Editing an antibody Fv against NATD1

The starting design is an antibody Fv modelled across the strands of Protein NATD1 from Polypteridae. Every structure here, and every gain, loss or tie, is a computational estimate rather than a measurement.

Target: MAQAAHINLLELSCPVKVEHDRKRRQFTVRLNGSHDHAVLLYEYIGKKMVDLQHTEVPDAYRGRGIAKHLAKAAMDFVVEEDLKAHLTCWYIQKFVKENPQPQYLERILH

Starting design: VH: QVQLVQSGAEVKKPGSSVKVSCKASGGSSSLYYISWVRQAPGQGLEWMGRILITYDYANYAQKFQGRVTITADKSTSTAYMELSSLRSEDTAVYYCARSPLGGPNPLKPFDYWGQGTLVTVSS VL: DIQMTQSPSSVSASVGDRVTITCRASQGIFSFLAWYQQTPGKAPKLLIYAASKLASGVPSRFSGSGSGTDFTLTISSLQPEDFATYYCQQSLSLPFTFGPGTKVDIK

A model of the two together, with the target as the first chain:
């Protein structure tokens, strides 16, 4: 992978940190500028089933790997919590296709 | 073309229950929620709850928890909303509305609405 | 619960006028905001989703903007069919909540 995304992350005051708000069913990354956040939303669609619904990264912060960090956190959560996942969000579908880990693939609802 | 068709108007006495149906037709394969939204005369819109028919998974607004039950019949693509212990302030038009489970509208807008069912609660 | 407010509560306008309606959320909702149009005696109709995206079949005279807590619906040149009540709605968290509505009346 090219170094361009690396340079952008170094210019931020801190590394990308994904926070998981289980109450609001959100994964978030706080961006410099105090009001800027990237988000991945999910909802439960059953006791052990979630729908990974939407990823939103502000335009100014695109191309820096933020969506990839969100998708990975979401899929790791699905594995760690022994869930099944429906993938509504196109980016997470892309992420799994590009990172076809067996532990992820076995959890995906079709 | 997706169409949501609701059951007809009802007149109810205080303390009774009402059950309104919402039959979805015309759509084919996508998963979606059916939500129930009510509108009292001259008032705004109030979300009551929803159901994901395929997985029989419902969520309720806390205001209605304990009084509303939302169910579905998967074989007929029909959702039902039952509101119990009716009072005069429950007089309203009750709408069902679809929100997609993803797709081009991932932020869960209500893209199709039923025609509404007037429920009048009077002594 | 996320409270939604709207301003103005009503506006009188003529065909051809530019109409602007604002919506405010009690806490940040990112871009999880929709706008609906409701004519008397009919069900609401989706106009805008994701704060700024036009729903299918909606004329381009409608536009939406904003993120976070402050949002705007604009009708660039009011048409006779646009006299209706307009509601905003947050879709970030349950319970979903609507603004109180803005009635656009003929002057």
């Amino acid at each position: 992978m090219a170094q361009a995304a690396h340079i952008n992350l170094l210019e931020l005051s801190c590394p990308v940190k994904v926070e998981h708000d289980r109450k609001r069913r959100q994964f978030t990354v706080r961006l410099n500028g105090s009001h800027d956040h990237a988000v991945l939303l999910y909802e439960y669609i059953g006791k052990k089933m979630v729908d990974l619904q939407h990823t939103e990264v502000p335009d100014a912060y695109r191309g820096r790997g933020i969506a990839k960090h969100l998708a990975k956190a979401a899929m790791d959560f699905v594995v760690e919590e022994d869930l099944k996942a429906h993938l509504t969000c196109w980016y997470i579908q892309k992420f799994v296709k590009e990172n076809p880990q067996p532990q992820y693939l076995e959890r995906i609802l079709h | 073309q997706v169409q949501l068709v609701q059951s007809g108007a009802e007149v109810k006495k205080p303390g009774s229950s009402v059950k309104v149906s919402c039959k979805a037709s015309g759509g084919s394969s996508s998963l979606y929620y059916i939500s129930w939204v009510r509108q009292a005369p001259g008032q705004g819109l109030e979300w009551m709850g929803r159901i994901l028919i395929t997985y029989d998974y419902a969520n309720y607004a806390q205001k209605f928890q304990g009084r509303v039950t939302i169910t579905a019949d998967k074989s007929t693509s029909t959702a039902y909303m039952e509101l119990s212990s009716l009072r005069s302030e429950d007089t309203a038009v009750y709408y069902c509305a679809r929100s997609p489970l993803g797709g081009p509208n991932p932020l869960k807008p209500f893209d199709y609405w039923g025609q509404g069912t007037l429920v009048t609660v009077s002594s | 619960d996320i409270q939604m407010t709207q301003s103005p509560s009503s506006v009188s306008a003529s065909v051809g006028d530019r109409v602007t309606i604002t919506c405010r959320a009690s806490q940040g909702i990112f871009s999880f905001l929709a706008w609906y149009q409701q004519t008397p005696g009919k069900a609401p109709k989706l106009l805008i989703y994701a704060a700024s995206k036009l729903a299918s079949g909606v004329p381009s005279r409608f536009s939406g903007s904003g993120s976070g807590t402050d949002f705007t619906l604009t009708i660039s040149s009011l048409q006779p069919e646009d006299f209706a009540t307009y509601y905003c709605q947050q879709s970030l968290s349950l319970p979903f909540t609507f603004g109180p509505g803005t009635k656009v009346d003929i002057k």

Numbering is sequential along each chain, and binder residues are marked heavy or light. In CDR-H2, heavy Leu52, Tyr55 and Tyr57 gather around target Ile45, while heavy Arg50 forms a salt bridge with target Glu43. In CDR-H3, heavy Leu101 rests against target Asp51. Light Phe30, Phe32 and Leu92 together cover target His37, Val39, Leu41 and His54.

1. What consequence do heavy Leu31 to Glu and heavy Lys108 to Thr have for binding? Result: essentially none is predicted. In CDR-H1, heavy Leu31 lies against target His86, which glutamate only grazes. Heavy position 108, in CDR-H3, has no lasting contact either way. Nearby, heavy Pro106 gains target Thr88 and heavy Leu107 gains target Leu41, perhaps offsetting the loss. The start remains the running best.

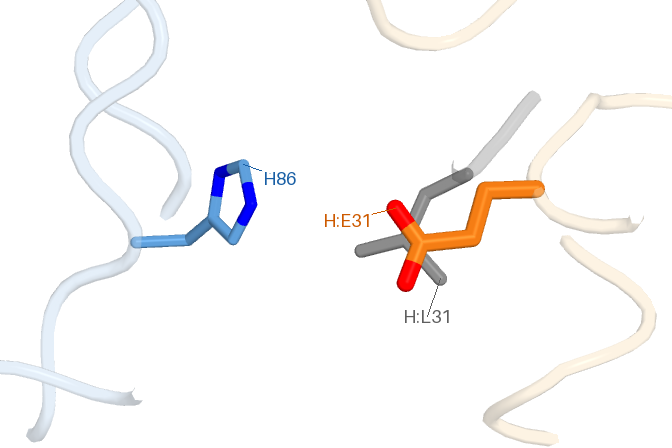
Heavy Leu31 to Glu beside target His86, with the old side chain gray, the new one orange and the target blue. Only one of the repeated predictions is pictured each time, with dashes for its possible hydrogen bonds; the discussion ignores those that don't recur across predictions.

2. Does heavy Leu101 to Phe favour or disfavour binding? Result: it favours predicted binding. Leucine meets target Asp51 and makes a backbone hydrogen bond to target Thr88. Phenylalanine gives up that bond but spreads across target Ile45, Asp51 and His86, while heavy Leu31 loses its contact with that histidine. The broad ring probably fills this surface better. The edit is carried forward.

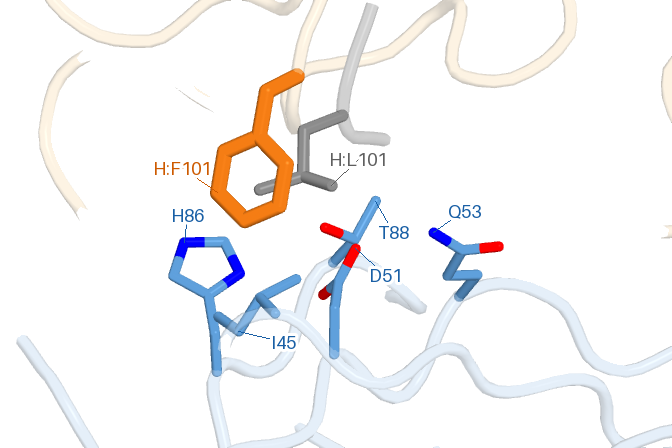
Heavy Leu101 to Phe among target Ile45, Asp51, Gln53, His86 and Thr88.

3. Does heavy Leu31 to Asn leave the target bound more firmly than the running best does? Result: yes, more firmly in the prediction. Neither side chain holds a steady contact with the target, so contacts do not explain the gain. A polar residue may simply suit a site where leucine has lost its partner. The edit is kept.

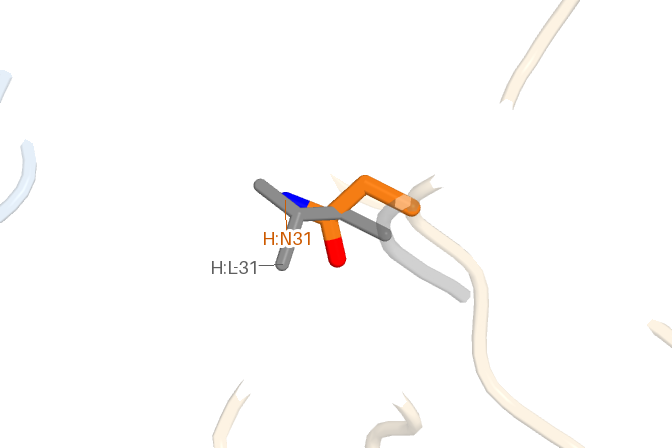
Heavy Leu31 to Asn, with no target residue near enough to draw.

4. What does returning heavy Phe101 to Leu do to binding? Result: predicted binding becomes much weaker. Leucine still reaches target Ile45, Asp51 and His86, and even recovers the backbone hydrogen bond to target Thr88. Having the same neighbours need not mean fitting them equally well, and a flat ring may fit better than a branched chain. Phenylalanine stays.

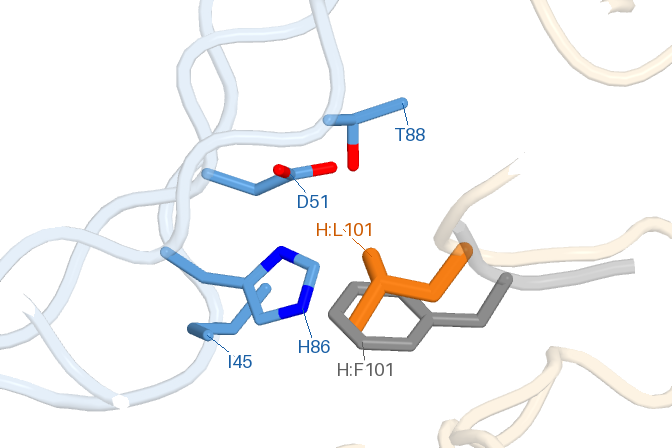
Heavy Phe101 to Leu near target Ile45, Asp51, His86 and Thr88.

5. Is binding favoured by heavy Phe101 to Leu together with light Leu94 to Asn? Result: it is strongly disfavoured in the model. Beforehand, the ring covers target Ile45, Asp51 and His86, and light Leu94, in CDR-L3, brushes target Arg25 and Glu43. Afterwards, the binder cannot be placed reliably. Removing the ring is costly even alone, so the light edit's effect is unknown. Neither is kept.

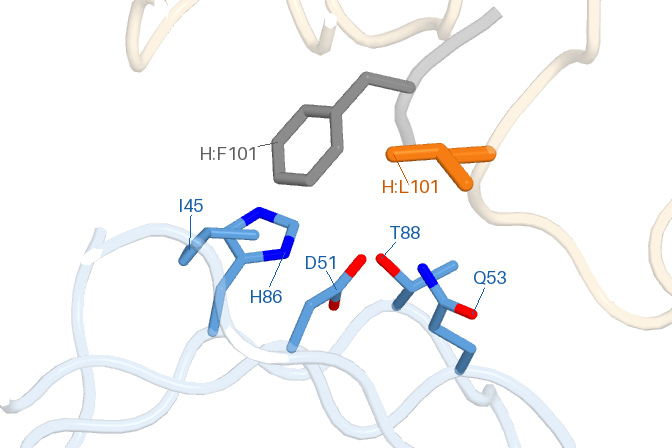
Heavy Phe101 to Leu with target Ile45, Asp51, Gln53, His86 and Thr88.

6. Is the target held more firmly after heavy Tyr33 to Ser and heavy Phe101 to Asn? Result: no, far less firmly, as computed. Heavy Tyr33, in CDR-H1, skims target Ile45 and Gln53, adjoining the patch under heavy Phe101. Small polar replacements probably remove useful packing surface, but the new arrangement is too uncertain to read, and neither edit is isolated. Both are dropped.

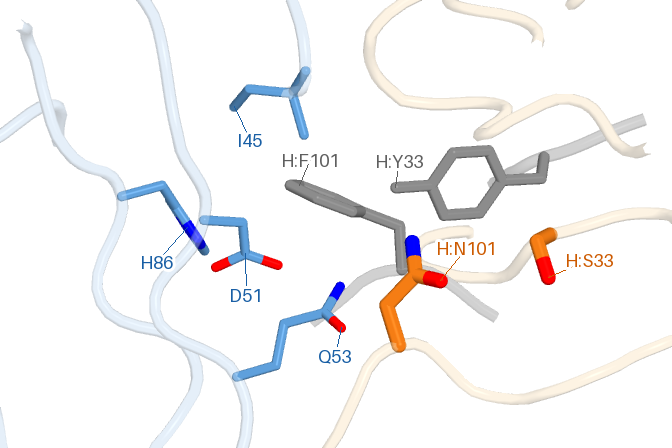
Heavy Phe101 to Asn and heavy Tyr33 to Ser near target Ile45, Asp51, Gln53 and His86.

7. What follows from heavy Phe101 to Tyr with light Phe30 to Tyr? Result: modelled binding becomes much weaker. Each edit adds a hydroxyl to a contacting ring, the heavy one over target Ile45, Asp51 and His86, the light one, in CDR-L1, on target Val39. Burying a hydroxyl can be costly, although no dependable placement emerges to test that idea. The running best stands.

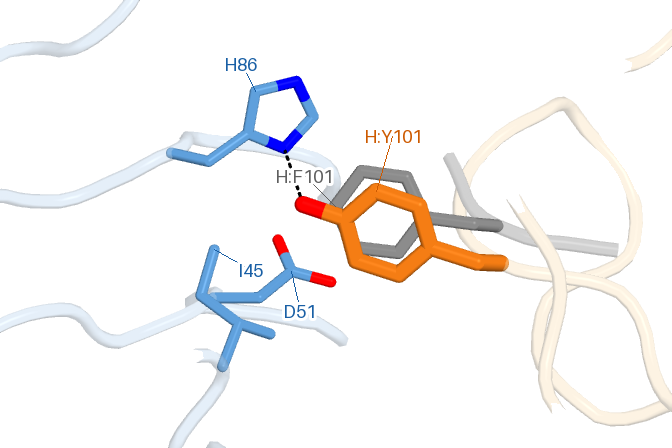
Heavy Phe101 to Tyr beside target Ile45, Asp51 and His86.

8. Do heavy Leu107 to Tyr and light Phe30 to Leu favour or disfavour binding? Result: they are predicted to favour it. Light Leu30 keeps the contact with target Val39, suggesting that an aliphatic side chain suffices there. Heavy position 107 has no stable partner before or after, but its CDR-H3 neighbour, heavy Pro106, now settles against target His54. Both edits go forward, with their separate contributions unknown.

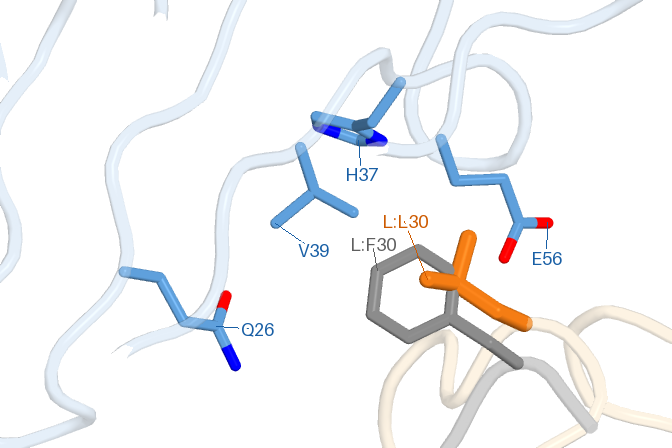
Light Phe30 to Leu among target Gln26, His37, Val39 and Glu56.

9. Would heavy Tyr55 to Leu and heavy Tyr107 to Arg give a firmer hold than the running best? Result: no, a far looser one is predicted. Heavy Leu55 keeps target Ile45 but loses target Met49. Heavy Arg107 gains packing against target Leu41, a salt bridge to target Glu43 and a hydrogen bond to target Gln53. Lost aromatic packing, or the cost of stripping water from charges, may outweigh these additions. Both edits are discarded.

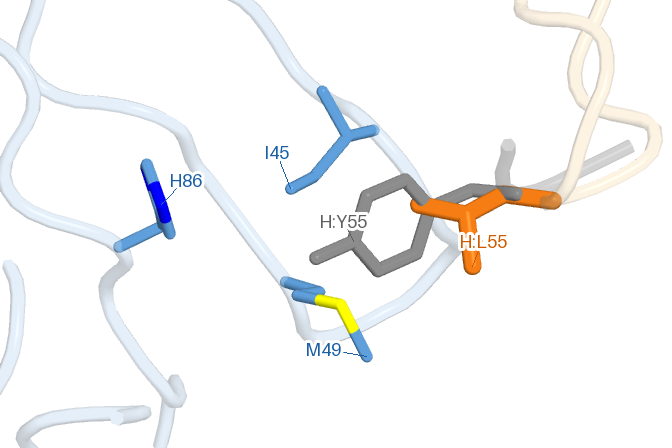
Heavy Tyr55 to Leu near target Ile45, Met49 and His86.

10. What consequence does heavy Tyr33 to Arg have? Result: computed binding becomes weaker. A glancing contact with target Gln53 gives way to a salt bridge with target Glu43. That glutamate already pairs with heavy Arg50, so another positive charge may crowd the site for little return. Tyrosine stays.

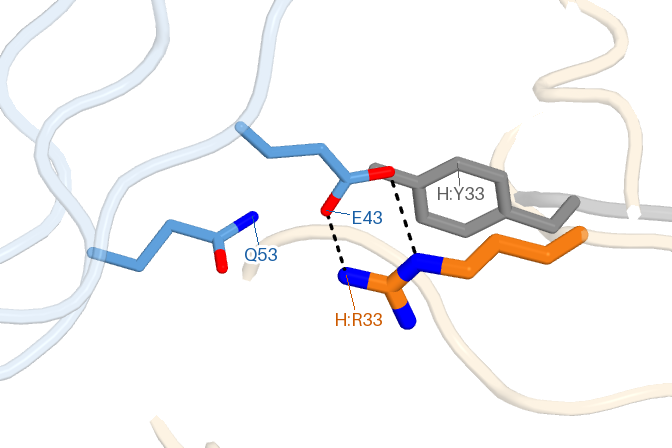
Heavy Tyr33 to Arg beside target Glu43 and Gln53.

11. Do heavy Tyr107 to Pro and light Leu92 to Phe work for or against binding? Result: against it, by prediction. In CDR-L3, light Phe92 retains target Leu41 and adds target Gln26. Heavy position 107 still lacks a steady partner, but heavy Asn105 takes over target His54 from heavy Pro106 and hydrogen-bonds to the backbone of target Gln53. Proline may bend the loop unfavourably, though either edit could be responsible. Neither is retained.

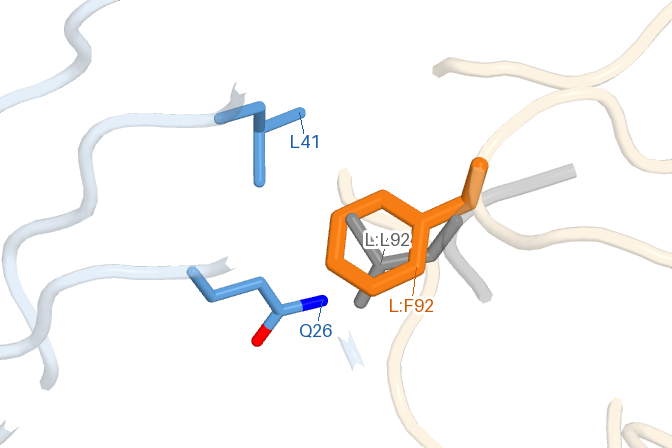
Light Leu92 to Phe beside target Gln26 and Leu41.

12. Do heavy Pro106 to Val and light Leu30 to Asn leave the target more firmly bound? Result: no, less firmly in the model. Valine preserves the contact with target His54. Light Asn30 leaves target Val39 for hydrogen bonds to target Glu56 and the backbone of target His37, while CDR-L3 gains target Gln26 and Arg24. These may not repay the loss of nonpolar packing or of proline's rigidity. The running best is unchanged.

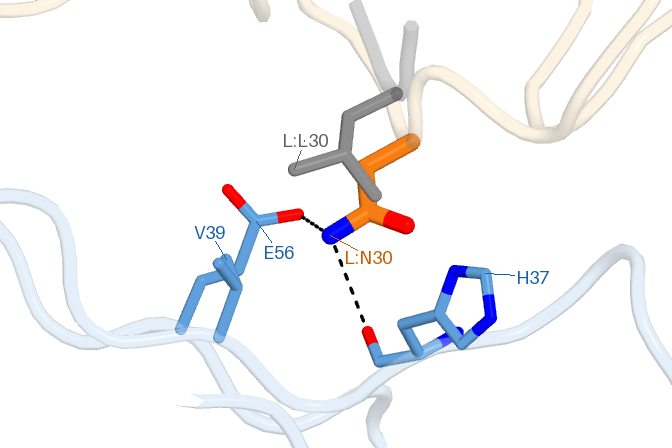
Light Leu30 to Asn near target His37, Val39 and Glu56.

13. What effect does heavy Phe101 to Leu have on the present running best? Result: binding is expected to become much weaker. The ring lies on target Ile45 and Asp51, whereas leucine merely grazes target Glu43. The binder shifts, and despite some new contacts, heavy Tyr57 loses target Tyr44 and Ile45. The ring thus seems to help seat CDR-H2 as well, and it stays.

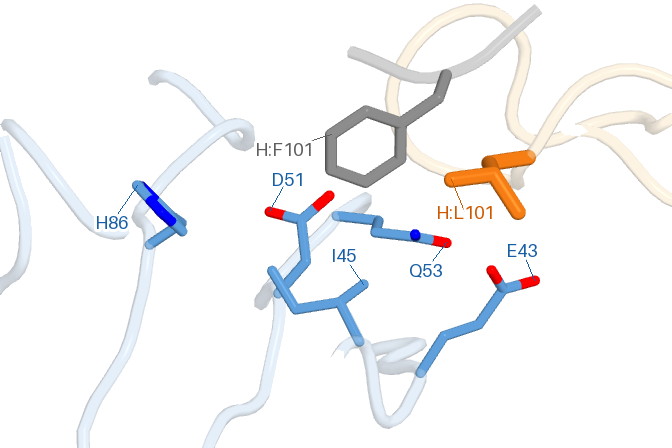
Heavy Phe101 to Leu among target Glu43, Ile45, Asp51, Gln53 and His86.

14. Is binding favoured or disfavoured by heavy Phe101 to Tyr with heavy Tyr107 to Phe? Result: disfavoured, as computed. Heavy Tyr101 keeps target Ile45 and Asp51 and adds a hydrogen bond to the aspartate, while heavy position 107 remains without a lasting contact. The bond may not repay the water displaced from those polar groups, but the paired edit leaves the cause open. Both are dropped.

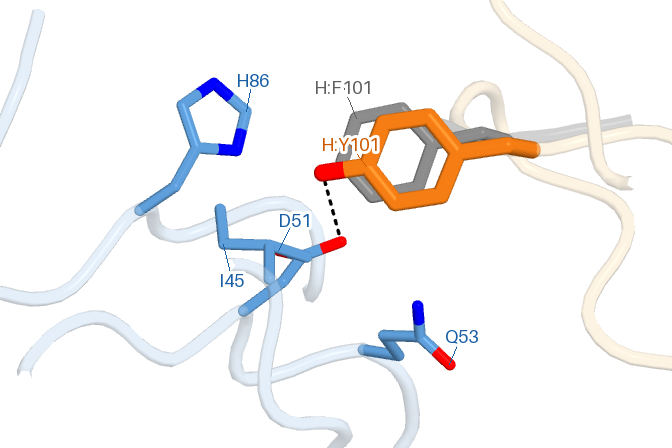
Heavy Phe101 to Tyr with target Ile45, Asp51, Gln53 and His86.

15. Is the target bound more firmly with heavy Arg50 to Tyr and heavy Tyr107 to Trp? Result: yes, a firmer hold is predicted. The salt bridge to target Glu43 becomes a hydrogen bond, and heavy Trp107, like its predecessor, has no steady partner. Hydrogen bonds appear from heavy Tyr33 to target Gln53, heavy Asn59 to target Arg25, and the light Leu92 backbone to target Gln26, although heavy Phe101 loses target Ile45. The pair may let the wider interface settle better, and both are carried forward.

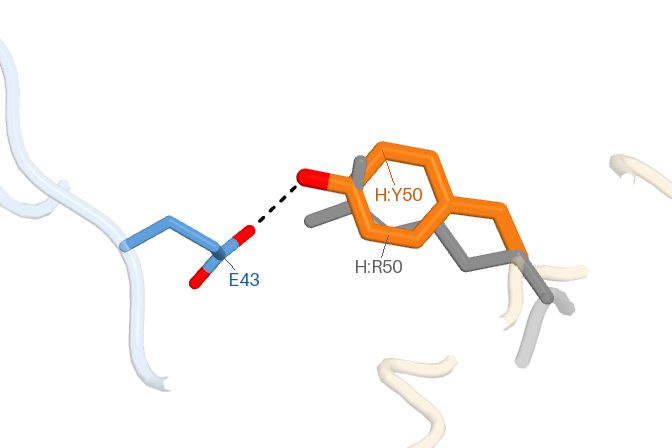
Heavy Arg50 to Tyr beside target Glu43.

16. What does heavy Ala58 to Thr do to binding? Result: predicted binding becomes weaker. Neither residue at this CDR-H2 site engages the target steadily. Heavy Phe101 regains target Ile45, but the new hydrogen bonds to target Arg25 and Gln26 disappear, as does the packing of light Ser93 against target Arg24. The branched threonine may nudge its neighbours out of position. Alanine stays.

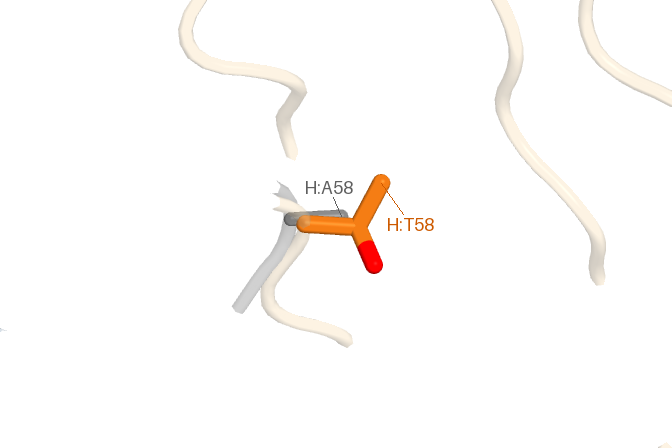
Heavy Ala58 to Thr, with no target residue close enough to show.

17. Does heavy Gly103 to Gln favour or disfavour binding? Result: it does neither appreciably in the prediction. Glycine, in CDR-H3, scarcely reaches target Thr88, whereas glutamine lies along target Thr88, Cys89 and Trp90 and hydrogen-bonds to that tryptophan's backbone. Meanwhile light Phe32 loses target His54, possibly cancelling the benefit. The edit is not kept.

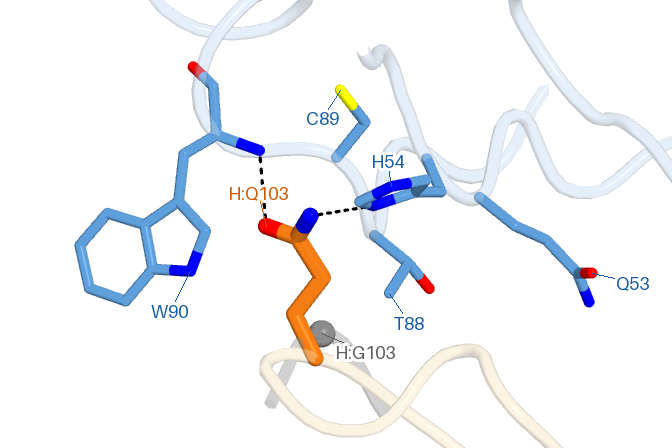
Heavy Gly103 to Gln among target Gln53, His54, Thr88, Cys89 and Trp90.

The overall best comes from trial 15 and carries heavy Asn31, Tyr50, Phe101 and Trp107 with light Leu30. Its predicted binding is far better than the start's, with moderate confidence in the modelled interface.

Final design: VH: QVQLVQSGAEVKKPGSSVKVSCKASGGSSSNYYISWVRQAPGQGLEWMGYILITYDYANYAQKFQGRVTITADKSTSTAYMELSSLRSEDTAVYYCARSPFGGPNPWKPFDYWGQGTLVTVSS VL: DIQMTQSPSSVSASVGDRVTITCRASQGILSFLAWYQQTPGKAPKLLIYAASKLASGVPSRFSGSGSGTDFTLTISSLQPEDFATYYCQQSLSLPFTFGPGTKVDIK

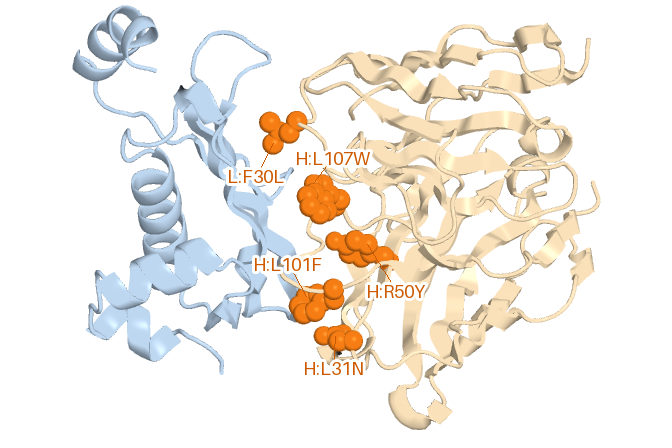
The final complex, with the target pale blue, the binder pale orange and side chains that differ from the start as orange spheres.

What, then, does this target want? The predictions most clearly favour phenylalanine at heavy 101, against target Asp51. The best design also surrounds target Ile45 with heavy Leu52, Tyr55 and Tyr57, and covers target Val39, Leu41 and His54 with nonpolar light Leu30, Phe32 and Leu92 and heavy Pro106. Neutral hydrogen bonding groups at heavy 33, 50 and 59 meet target Gln53, Glu43 and Arg25, respectively. Away from direct contact, the predictions prefer asparagine to leucine at heavy 31 and alanine to threonine at heavy 58. Large aromatics at heavy 107 appear in improved designs, though only alongside other edits.

The predictions argue against shrinking heavy Phe101 or placing another arginine by target Glu43 and, less certainly, against a hydroxyl at heavy 101, a smaller residue at heavy 55 or a polar one at light 30. They favour preserving the fit of the whole interface over adding a hydrogen bond or salt bridge for its own sake.